# Nanobody replacements against a DNA polymerase III delta domain

The target is a DNA polymerase III delta N-terminal domain-containing protein from the unclassified Microgenomates group, and the sequence may cover only one domain.

Target sequence: MTNFLFHGEDQVGSRQFLIEQLDLARKSSQEIRSLDGSKLTARDLESTLATTNLFASETIVIENLFSRLKSKDKESCLKLIYAYSGPKQLCLWEPKEIAKTPLAKLNSSWKITLAKLPTQLFTFLDSLYPGNLSRALTLFHQLLSSFLCSRAS

The binder is a 120-residue nanobody (VHH).

Starting sequence: QVQLQESGGGSVQAGGSLRLSCVASGSISSFISMDWYRQAPGKQRELVAGILSNGGTSYGDFVKGRFTISRDNAKNTVYLQMDSLKPEDTAVYYCAALRDDGESGFEQYWGHGTQVTVSS

Here is the predicted structure of the unmutated complex.
């Protein structure tokens, strides 16, 4: 069973990677459950990971866990994530690039994907939509996806 | 809160057709996907068909070209056209939607289900 972490400064790109993985989970008839990692306690995380759903397999999305402010709750949650070997698929999403040191503690069941654009392209897109970079990134990725799809083998 | 309401279920003889509808209480263009699942007694729930916000579709292997998913954004409705129905298609059919609610994360919404019964 493979667990996933998507991160990087291109939030539209990392979100798209996550959505593609969730599409695969839905095709496998899995239920999707989301947790706000910025407010998550170790007790709630442990309970969520331990609870059995007799009717469906689950994919658990955890957002903002690595990128949250340092705290005892963050450290405790990360210990649970590093030790996790349960049957539920975990998908972590982070709104920024996470340093290699904390990521290196993840075991071999994790696939880590970085979403990053060159700085000059990022600055150019921001200049087209001042104050609305999210929209510019969305349109750019939509255009790129259409172009790559039309070139597909 | 999003509410999904299925309709169009019923009884039909083998070889017949049914058209299921799922009406959403919000704009369906805001959903990442809308899907049809089914669950027969004693079996696990399985994906029948799904449609992405960009129009991409997917189907369970058992469908084999017999069903077609479509949407009408103006009516906030997703349809499942079911042709060449077989007794093994007998199940409760559920509409589901996946939405990225931003700070609230991903939410998966479910309808109450509609019964489809196919008699031989």
């Amino acid at each position: 069973m493979t667990n996933f972490l998507f991160h990087g400064e291109d939030q539209v790109g990392s979100r798209q990677f996550l959505i593609e993985q969730l599409d695969l989970a839905r095709k496998s008839s899995q239920e999707i459950r989301s947790l706000d990692g910025s407010k998550l306690t170790a007790r709630d995380l442990e309970s969520t990971l331990a609870t059995t759903n007799l009717f469906a397999s689950e994919t658990i999305v955890i957002e903002n866990l690595f990128s949250r402010l340092k705290s005892k709750d963050k450290e405790s949650c990360l210990k649970l994530i590093y030790a996790y070997s349960g049957p539920k698929q975990l998908c972590l999403w982070e709104p920024k690039e996470i340093a290699k040191t904390p990521l290196a503690k993840l075991n071999s069941s994790w696939k880590i994907t970085l979403a990053k654009l060159p700085t000059q392209l990022f600055t150019f897109l921001d200049s087209l939509y001042p104050g609305n970079l999210s929209r510019a990134l969305t349109l750019f990725h939509q255009l790129l996806s259409s172009f790559l799809c039309s070139r597909a083998s | 809160q999003v509410q999904l309401q299925e309709s169009g279920g019923g009884s039909v003889q083998a070889g017949g057709s049914l058209r299921l509808s799922c009406v959403a209480s919000g704009s369906i263009s805001s959903f990442i996907s809308m899907d049809w699942y089914r669950q027969a007694p004693g079996k696990q729930r399985e994906l029948v068909a799904g449609i992405l916000s960009n129009g991409g579709t997917s189907y369970g292997d058992f469908v084999k070209g017999r069903f077609t998913i479509s949407r009408d954004n103006a009516k906030n409705t997703v349809y499942l056209q079911m042709d060449s129905l077989k007794p093994e298609d007998t199940a409760v059919y559920y509409c589901a939607a996946l939405r990225d609610d931003g700070e609230s994360g991903f939410e998966q919404y479910w309808g109450h289900g509609t019964q489809v019964t196919v008699s031989s």

The site on the target includes a helical face, where hydrophobic Leu18, Ile19 and Leu22 lie among charged Arg15, Asp23, Arg26 and Lys27. Beside it are strand residues Glu31, Ile32, Ser34, Val61 and Glu63, and loops at Ser29–Gln30 and Asn53–Ser57.

Numbering is sequential along each chain and follows no antibody scheme. Each step modifies the parent, the best design so far. All structures and binding outcomes are computer predictions, not measurements.

## Step 1: Ser58Glu

The predicted effect of Ser58Glu on binding is strongly detrimental. In the parent, this CDR2 serine rests against target Lys27, while the variant has no reliable docked position. Glutamate might seem a natural partner for lysine, but its extra length or charge may fit poorly here.

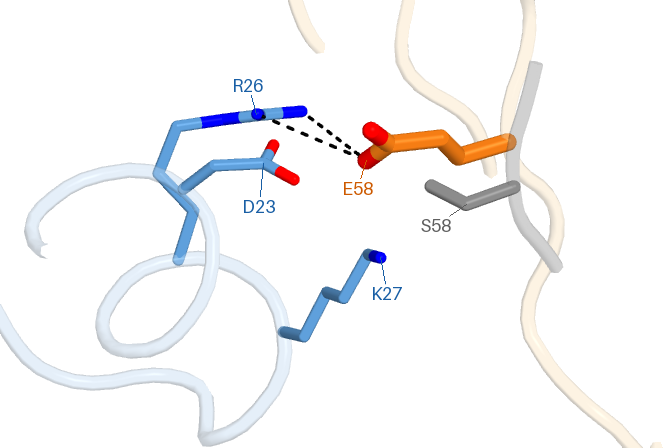
Ser58Glu near target Asp23, Arg26 and Lys27, with the old side chain gray, the new one orange and target residues blue. In every panel, a dashed line is a polar contact in that particular model; the discussion ignores those that don't recur across predictions.

## Step 2: Phe106Trp

Should the binder carry Phe106Trp, its predicted affinity falls sharply. Phe106 in CDR3 lies against target Arg15, Leu18, Ile19 and Leu22, and its backbone hydrogen-bonds to target Ser34. With tryptophan, the binding arrangement becomes uncertain. The larger ring plausibly crowds this mostly hydrophobic patch.

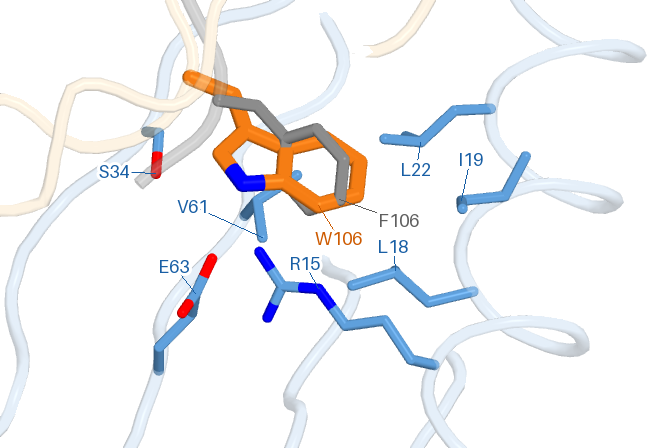
Phe106Trp with target Arg15, Leu18, Ile19, Leu22, Ser34, Val61 and Glu63.

## Step 3: Ser33Pro

For Ser33Pro, modelled binding shows a large loss relative to the parent. Ser33 in CDR1 hydrogen-bonds to target Arg26, and the variant cannot be placed with confidence. Proline removes the hydroxyl and constrains the backbone, either of which could be responsible.

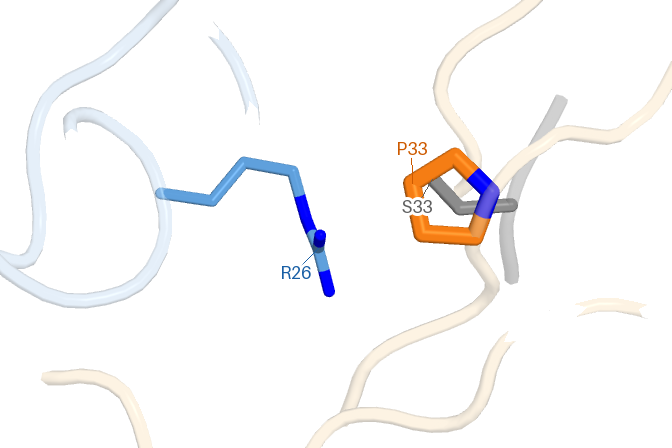
Ser33Pro beside target Arg26.

## Step 4: Gln108Trp

Gln108Trp gives a much looser predicted binder than the parent. Gln108 in CDR3 hydrogen-bonds to the backbone of target Ile32, and no dependable complex emerges after the replacement. A slim amide probably suits this strand better than a bulky ring.

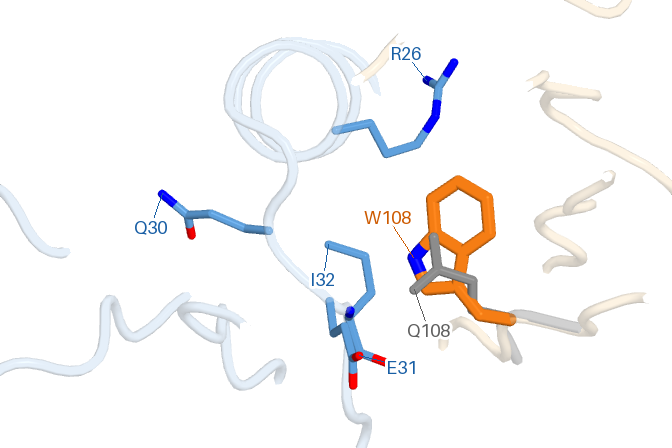
Gln108Trp, laid onto the parent's pose, with target Arg26, Gln30, Glu31 and Ile32.

## Step 5: Leu52Phe

With Leu52Phe, the binder is expected to hold the target more loosely. Leu52 in CDR2 only grazes target Asp23 and Arg26, and the variant's placement is unclear. So slight a contact explains little, though a rigid ring may disturb its neighbors.

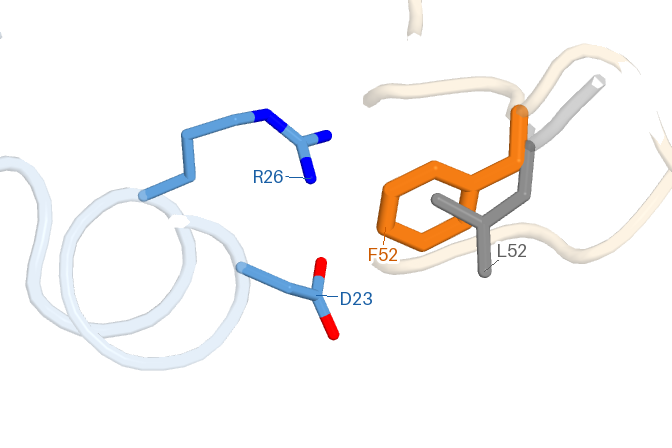
Leu52Phe near target Asp23 and Arg26.

## Step 6: Ser58Asp and Asp100Glu

The computed effect of Ser58Asp with Asp100Glu is unfavorable. In the parent, Ser58 meets target Lys27, and Asp100 in CDR3 forms a salt bridge with target Arg15. Neither contact can be assessed in the poorly defined variant complex. The added charge at 58 or the longer reach at 100 could be at fault.

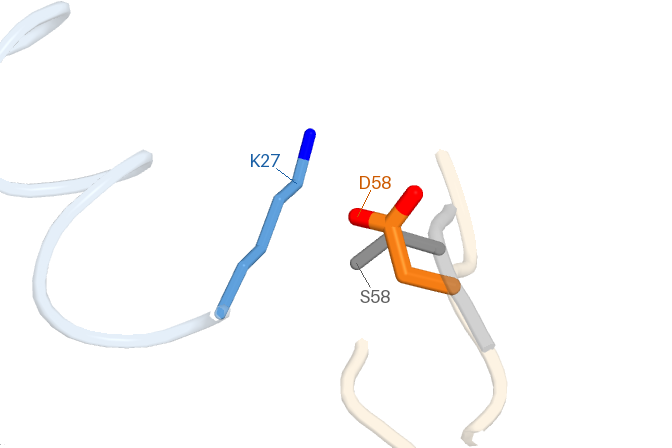
Ser58Asp beside target Lys27.

## Step 7: Ser33Ala and Phe106Leu

If the binder carries Ser33Ala and Phe106Leu, its predicted affinity drops. Alanine lacks the hydroxyl available to target Arg26, and leucine offers the helix around target Leu18 and Leu22 less surface than phenylalanine. The variant has no trustworthy pose, and this step cannot separate the two effects.

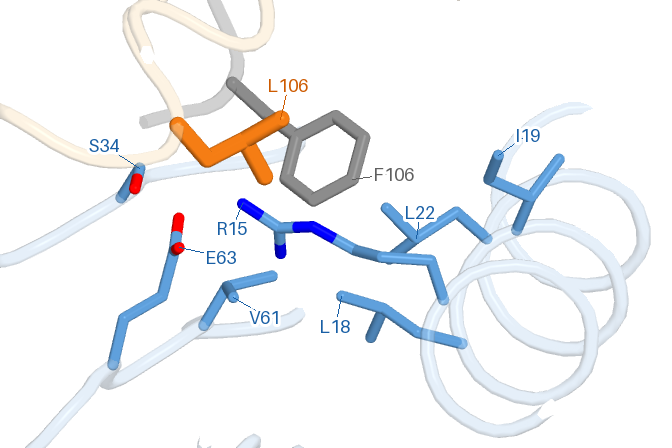
Phe106Leu with target Arg15, Leu18, Ile19, Leu22, Ser34, Val61 and Glu63.

## Step 8: Phe106Leu

For Phe106Leu alone, the result is a predicted loss relative to the parent. The ring's fit against the target helix again gives way to an uncertain complex, so this replacement is costly even without Ser33Ala. Hydrophobicity alone seems insufficient, and branched leucine may have the wrong shape or reach.

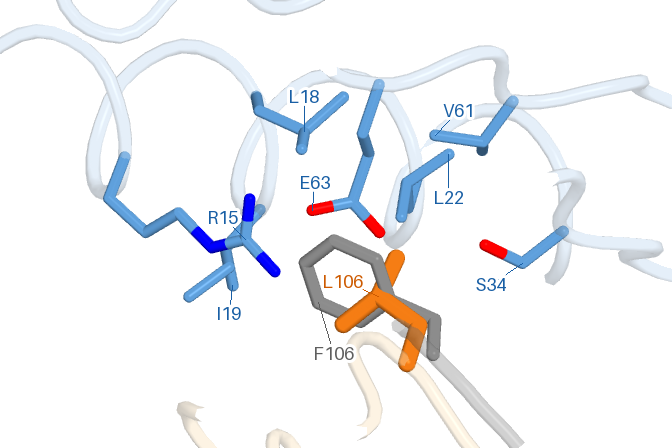
The single replacement Phe106Leu among target Arg15, Leu18, Ile19, Leu22, Ser34, Val61 and Glu63.

## Step 9: Ile32Asp and Leu52Arg

Ile32Asp with Leu52Arg yields a far looser binder in the model. The binder's Ile32, in CDR1, ordinarily covers target Ile19, while Leu52 skims target Asp23 and Arg26. The variant finds no convincing position. An acid against a hydrophobic residue, or an arginine near another arginine, could each contribute.

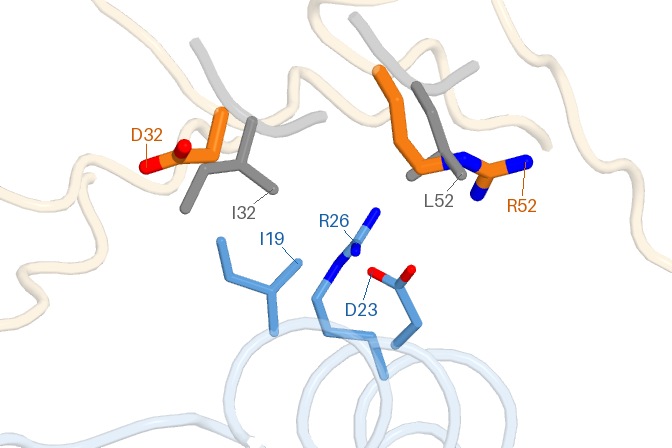
Ile32Asp and Leu52Arg with target Ile19, Asp23 and Arg26.

## Step 10: Ile32Leu

With Ile32Leu, the binder is predicted to bind about as before. Leucine lies against target Ile19 just as isoleucine does, suggesting that this contact tolerates different branching in a similarly sized hydrophobic side chain. Without a gain, the parent keeps isoleucine.

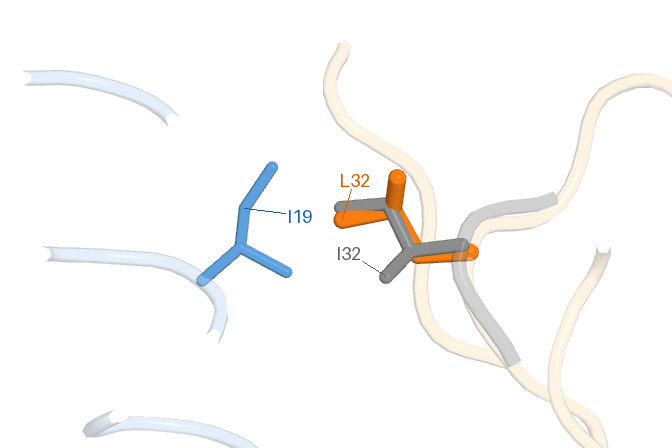
Ile32Leu against target Ile19.

## Step 11: Asp35Glu

The modelled effect of Asp35Glu on binding is detrimental. Asp35 in CDR1 makes a salt bridge with target Arg26, whereas the glutamate variant docks without confidence. The charge is unchanged, so the extra methylene probably misplaces the carboxylate.

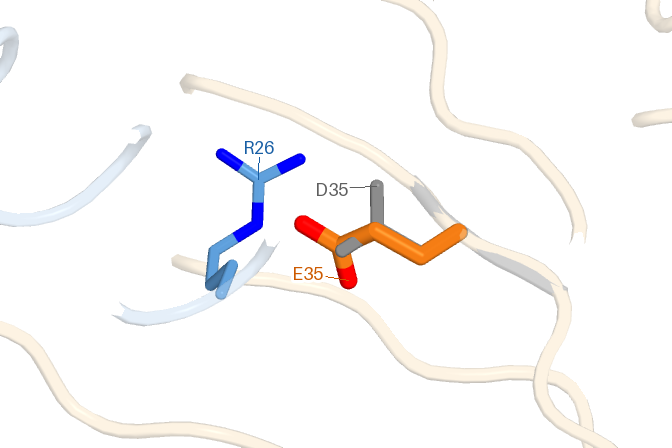
Asp35Glu, laid onto the parent's pose, beside target Arg26.

## Step 12: Asp100Gly and Gly102Gln

Should the binder carry Asp100Gly and Gly102Gln, its expected affinity falls steeply. Glycine cannot make Asp100's salt bridge with target Arg15, and Gly102, also in CDR3, only brushes target Arg15 and Glu63. The variant's pose is unresolved. Losing the bridge is a plausible cause, but neither replacement is isolated.

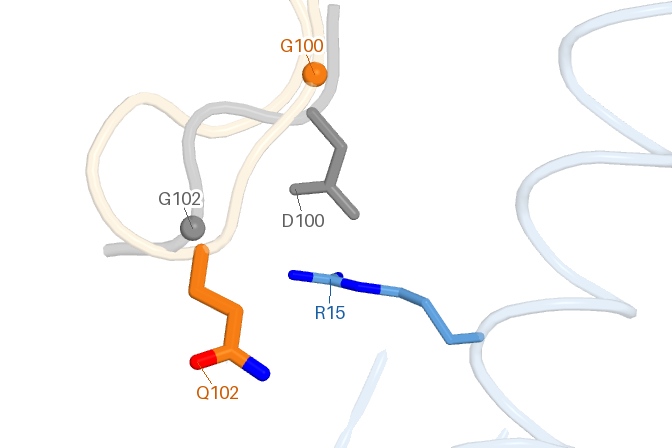
Asp100Gly and Gly102Gln near target Arg15.

## Step 13: Gly105Ser

For Gly105Ser, predicted binding shows a large loss against the parent. Gly105 in CDR3 makes only glancing contact with target Arg15, Ser34 and Glu63, and no reliable complex forms with serine. The loop may need glycine's backbone freedom, or there may be no room for a side chain.

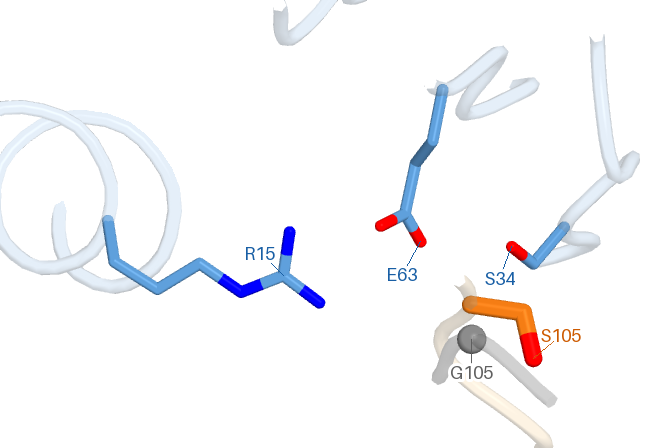
Gly105Ser with target Arg15, Ser34 and Glu63.

## Step 14: Ser58Gly

Ser58Gly produces a looser computed binder than the parent. It removes the side chain next to target Lys27 and leaves the docking uncertain. Together with the acidic variants, this suggests that the parent favors a small, neutral side chain here.

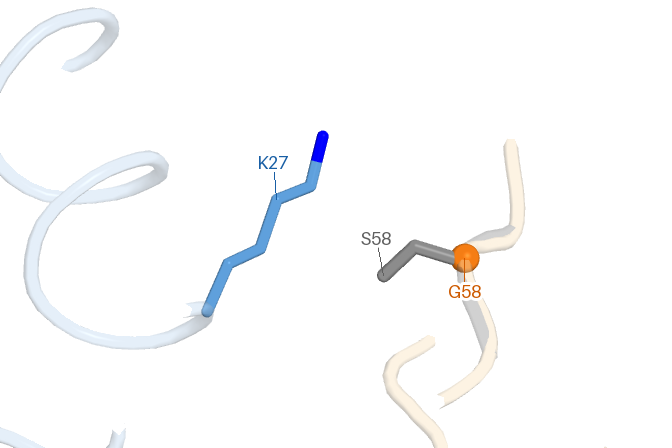
Ser58Gly, laid onto the parent's pose, beside target Lys27.

## Step 15: Gly102Arg

With Gly102Arg, the binder is predicted to bind more tightly. Glycine's faint contacts with target Arg15 and Glu63 disappear, and arginine has no persistent target partner, so the contacts do not explain the gain. An indirect effect on the acidic CDR3 loop is possible. This variant becomes the parent.

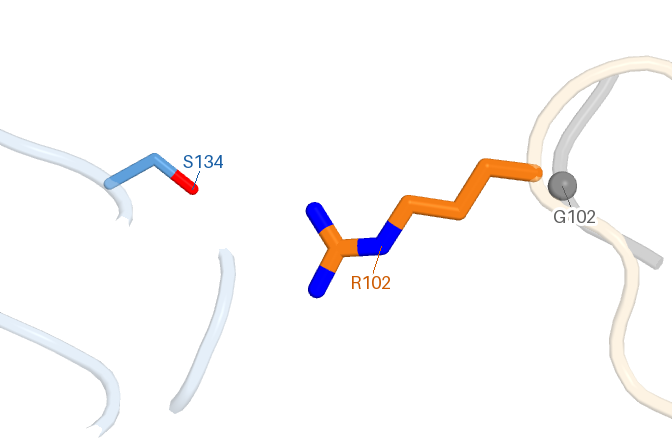
Gly102Arg shown with target Ser134.

## Step 16: Gly56Val and Phe106Met

The predicted effect of Gly56Val with Phe106Met is strongly favorable. Position 56 in CDR2 has no lasting target contact before or after. In the current parent, Phe106 touches target Arg15, Leu18, Ile19, Leu22 and Val61. Methionine narrows this to Leu18 and Leu22, keeps the backbone hydrogen bond to target Ser34 and adds one to target Glu63. The binder's Leu98, in CDR3, also gains contact with target Leu22.

A flexible, unbranched side chain may let the loop settle in a way that tryptophan and leucine do not. Valine could also act indirectly, however, so the gain belongs to the pair. Both are carried forward.

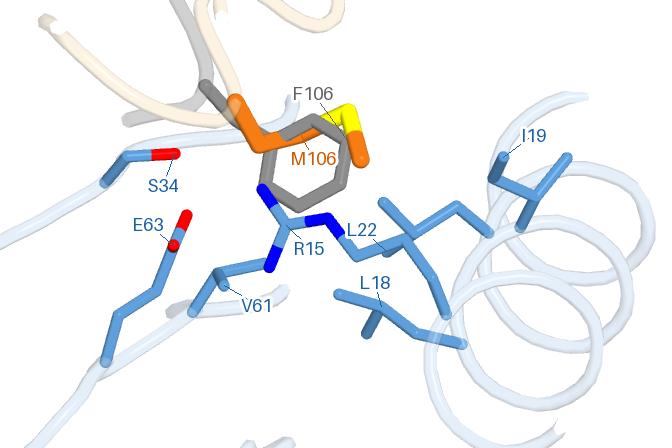
Phe106Met with target Arg15, Leu18, Ile19, Leu22, Ser34, Val61 and Glu63.

## Step 17: Ser33Thr and Ser58Gly

If the binder carries Ser33Thr and Ser58Gly, its modelled affinity falls sharply. In this parent, Ser33 still hydrogen-bonds to target Arg26, while Ser58 is only marginally in contact with target Lys27. The variant cannot be docked reliably. Threonine's methyl might crowd the hydrogen bond, but Ser58Gly is already unfavorable alone in step 14, so threonine's share is unknown. The parent is retained.

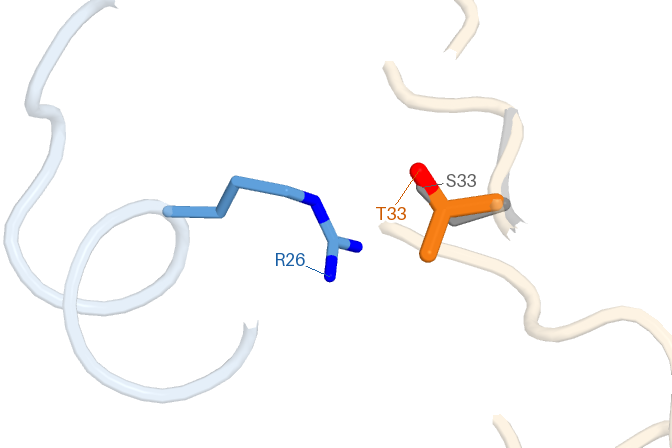
Ser33Thr, laid onto the parent's pose, beside target Arg26.

## Step 18: Glu107Gln

For Glu107Gln, the result is a predicted gain over the parent. This CDR3 position grazes target Ser34 both before and after, and the binder's Trp110 loses its contact with target Glu31. Neither observation explains the gain. Removing a negative charge may ease repulsion from target Glu31 or Glu63. The replacement is kept.

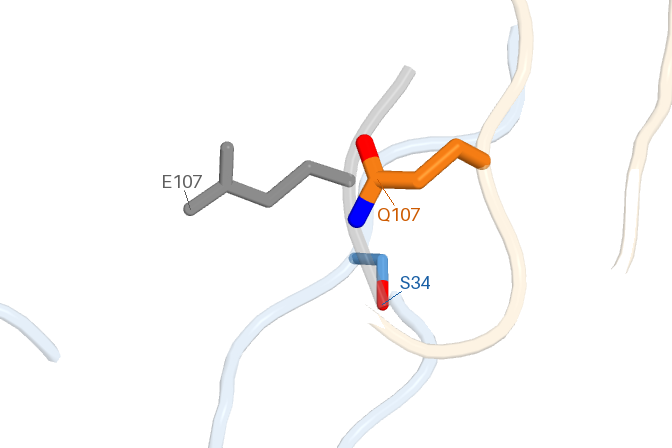
Glu107Gln near target Ser34.

## The design with Gly56Val, Gly102Arg, Phe106Met and Glu107Gln

The step 18 variant is the best overall. It is predicted to bind far better than the starting design, and its interface is modelled with confidence.

Final sequence: QVQLQESGGGSVQAGGSLRLSCVASGSISSFISMDWYRQAPGKQRELVAGILSNGVTSYGDFVKGRFTISRDNAKNTVYLQMDSLKPEDTAVYYCAALRDDRESGMQQYWGHGTQVTVSS

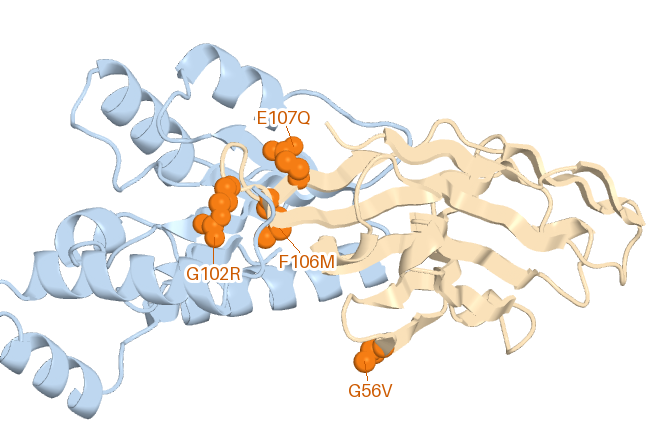
The final complex, with the target pale blue, the binder pale orange and side chains that differ from the start as orange spheres.

## What this target wants from a binder

The predictions favor well-fitted hydrophobic side chains over the target's helix. In the final design, binder Met106 lies against target Leu18, Ile19 and Leu22, with its backbone bonded to target Ser34 and Glu63. Its benefit is seen only together with Val56. Binder Leu98 meets target Leu22 and Arg26, and binder position 32 covers target Ile19, where isoleucine and leucine appear interchangeable.

Around this patch, the predictions favor short polar partners for the target's arginines: binder Ser33 and Asp35 for Arg26, and binder Asp100 for Arg15. Binder Gln108 supplies an amide for the backbone of target Ile32.

The framework contributes too, although no step varies these residues. Binder Tyr37 and Leu47 engage target Lys27 and Ser29 between them, while binder Gln39 and Gln44 rest against target Phe55. Binder Arg45, initially paired with target Glu31, ends with a backbone hydrogen bond to Phe55.

At the binder's periphery, the predictions favor Arg102 and Gln107, both of which make CDR3 less negative, and the retention of Leu52, Ser58 and Gly105. They disfavor tryptophan at 106 or 108, leucine at 106, proline at 33, phenylalanine at 52, serine at 105, and glutamate or glycine at 58. Even lengthening Asp35 to glutamate lowers predicted affinity, so a matching charge appears to need matching geometry.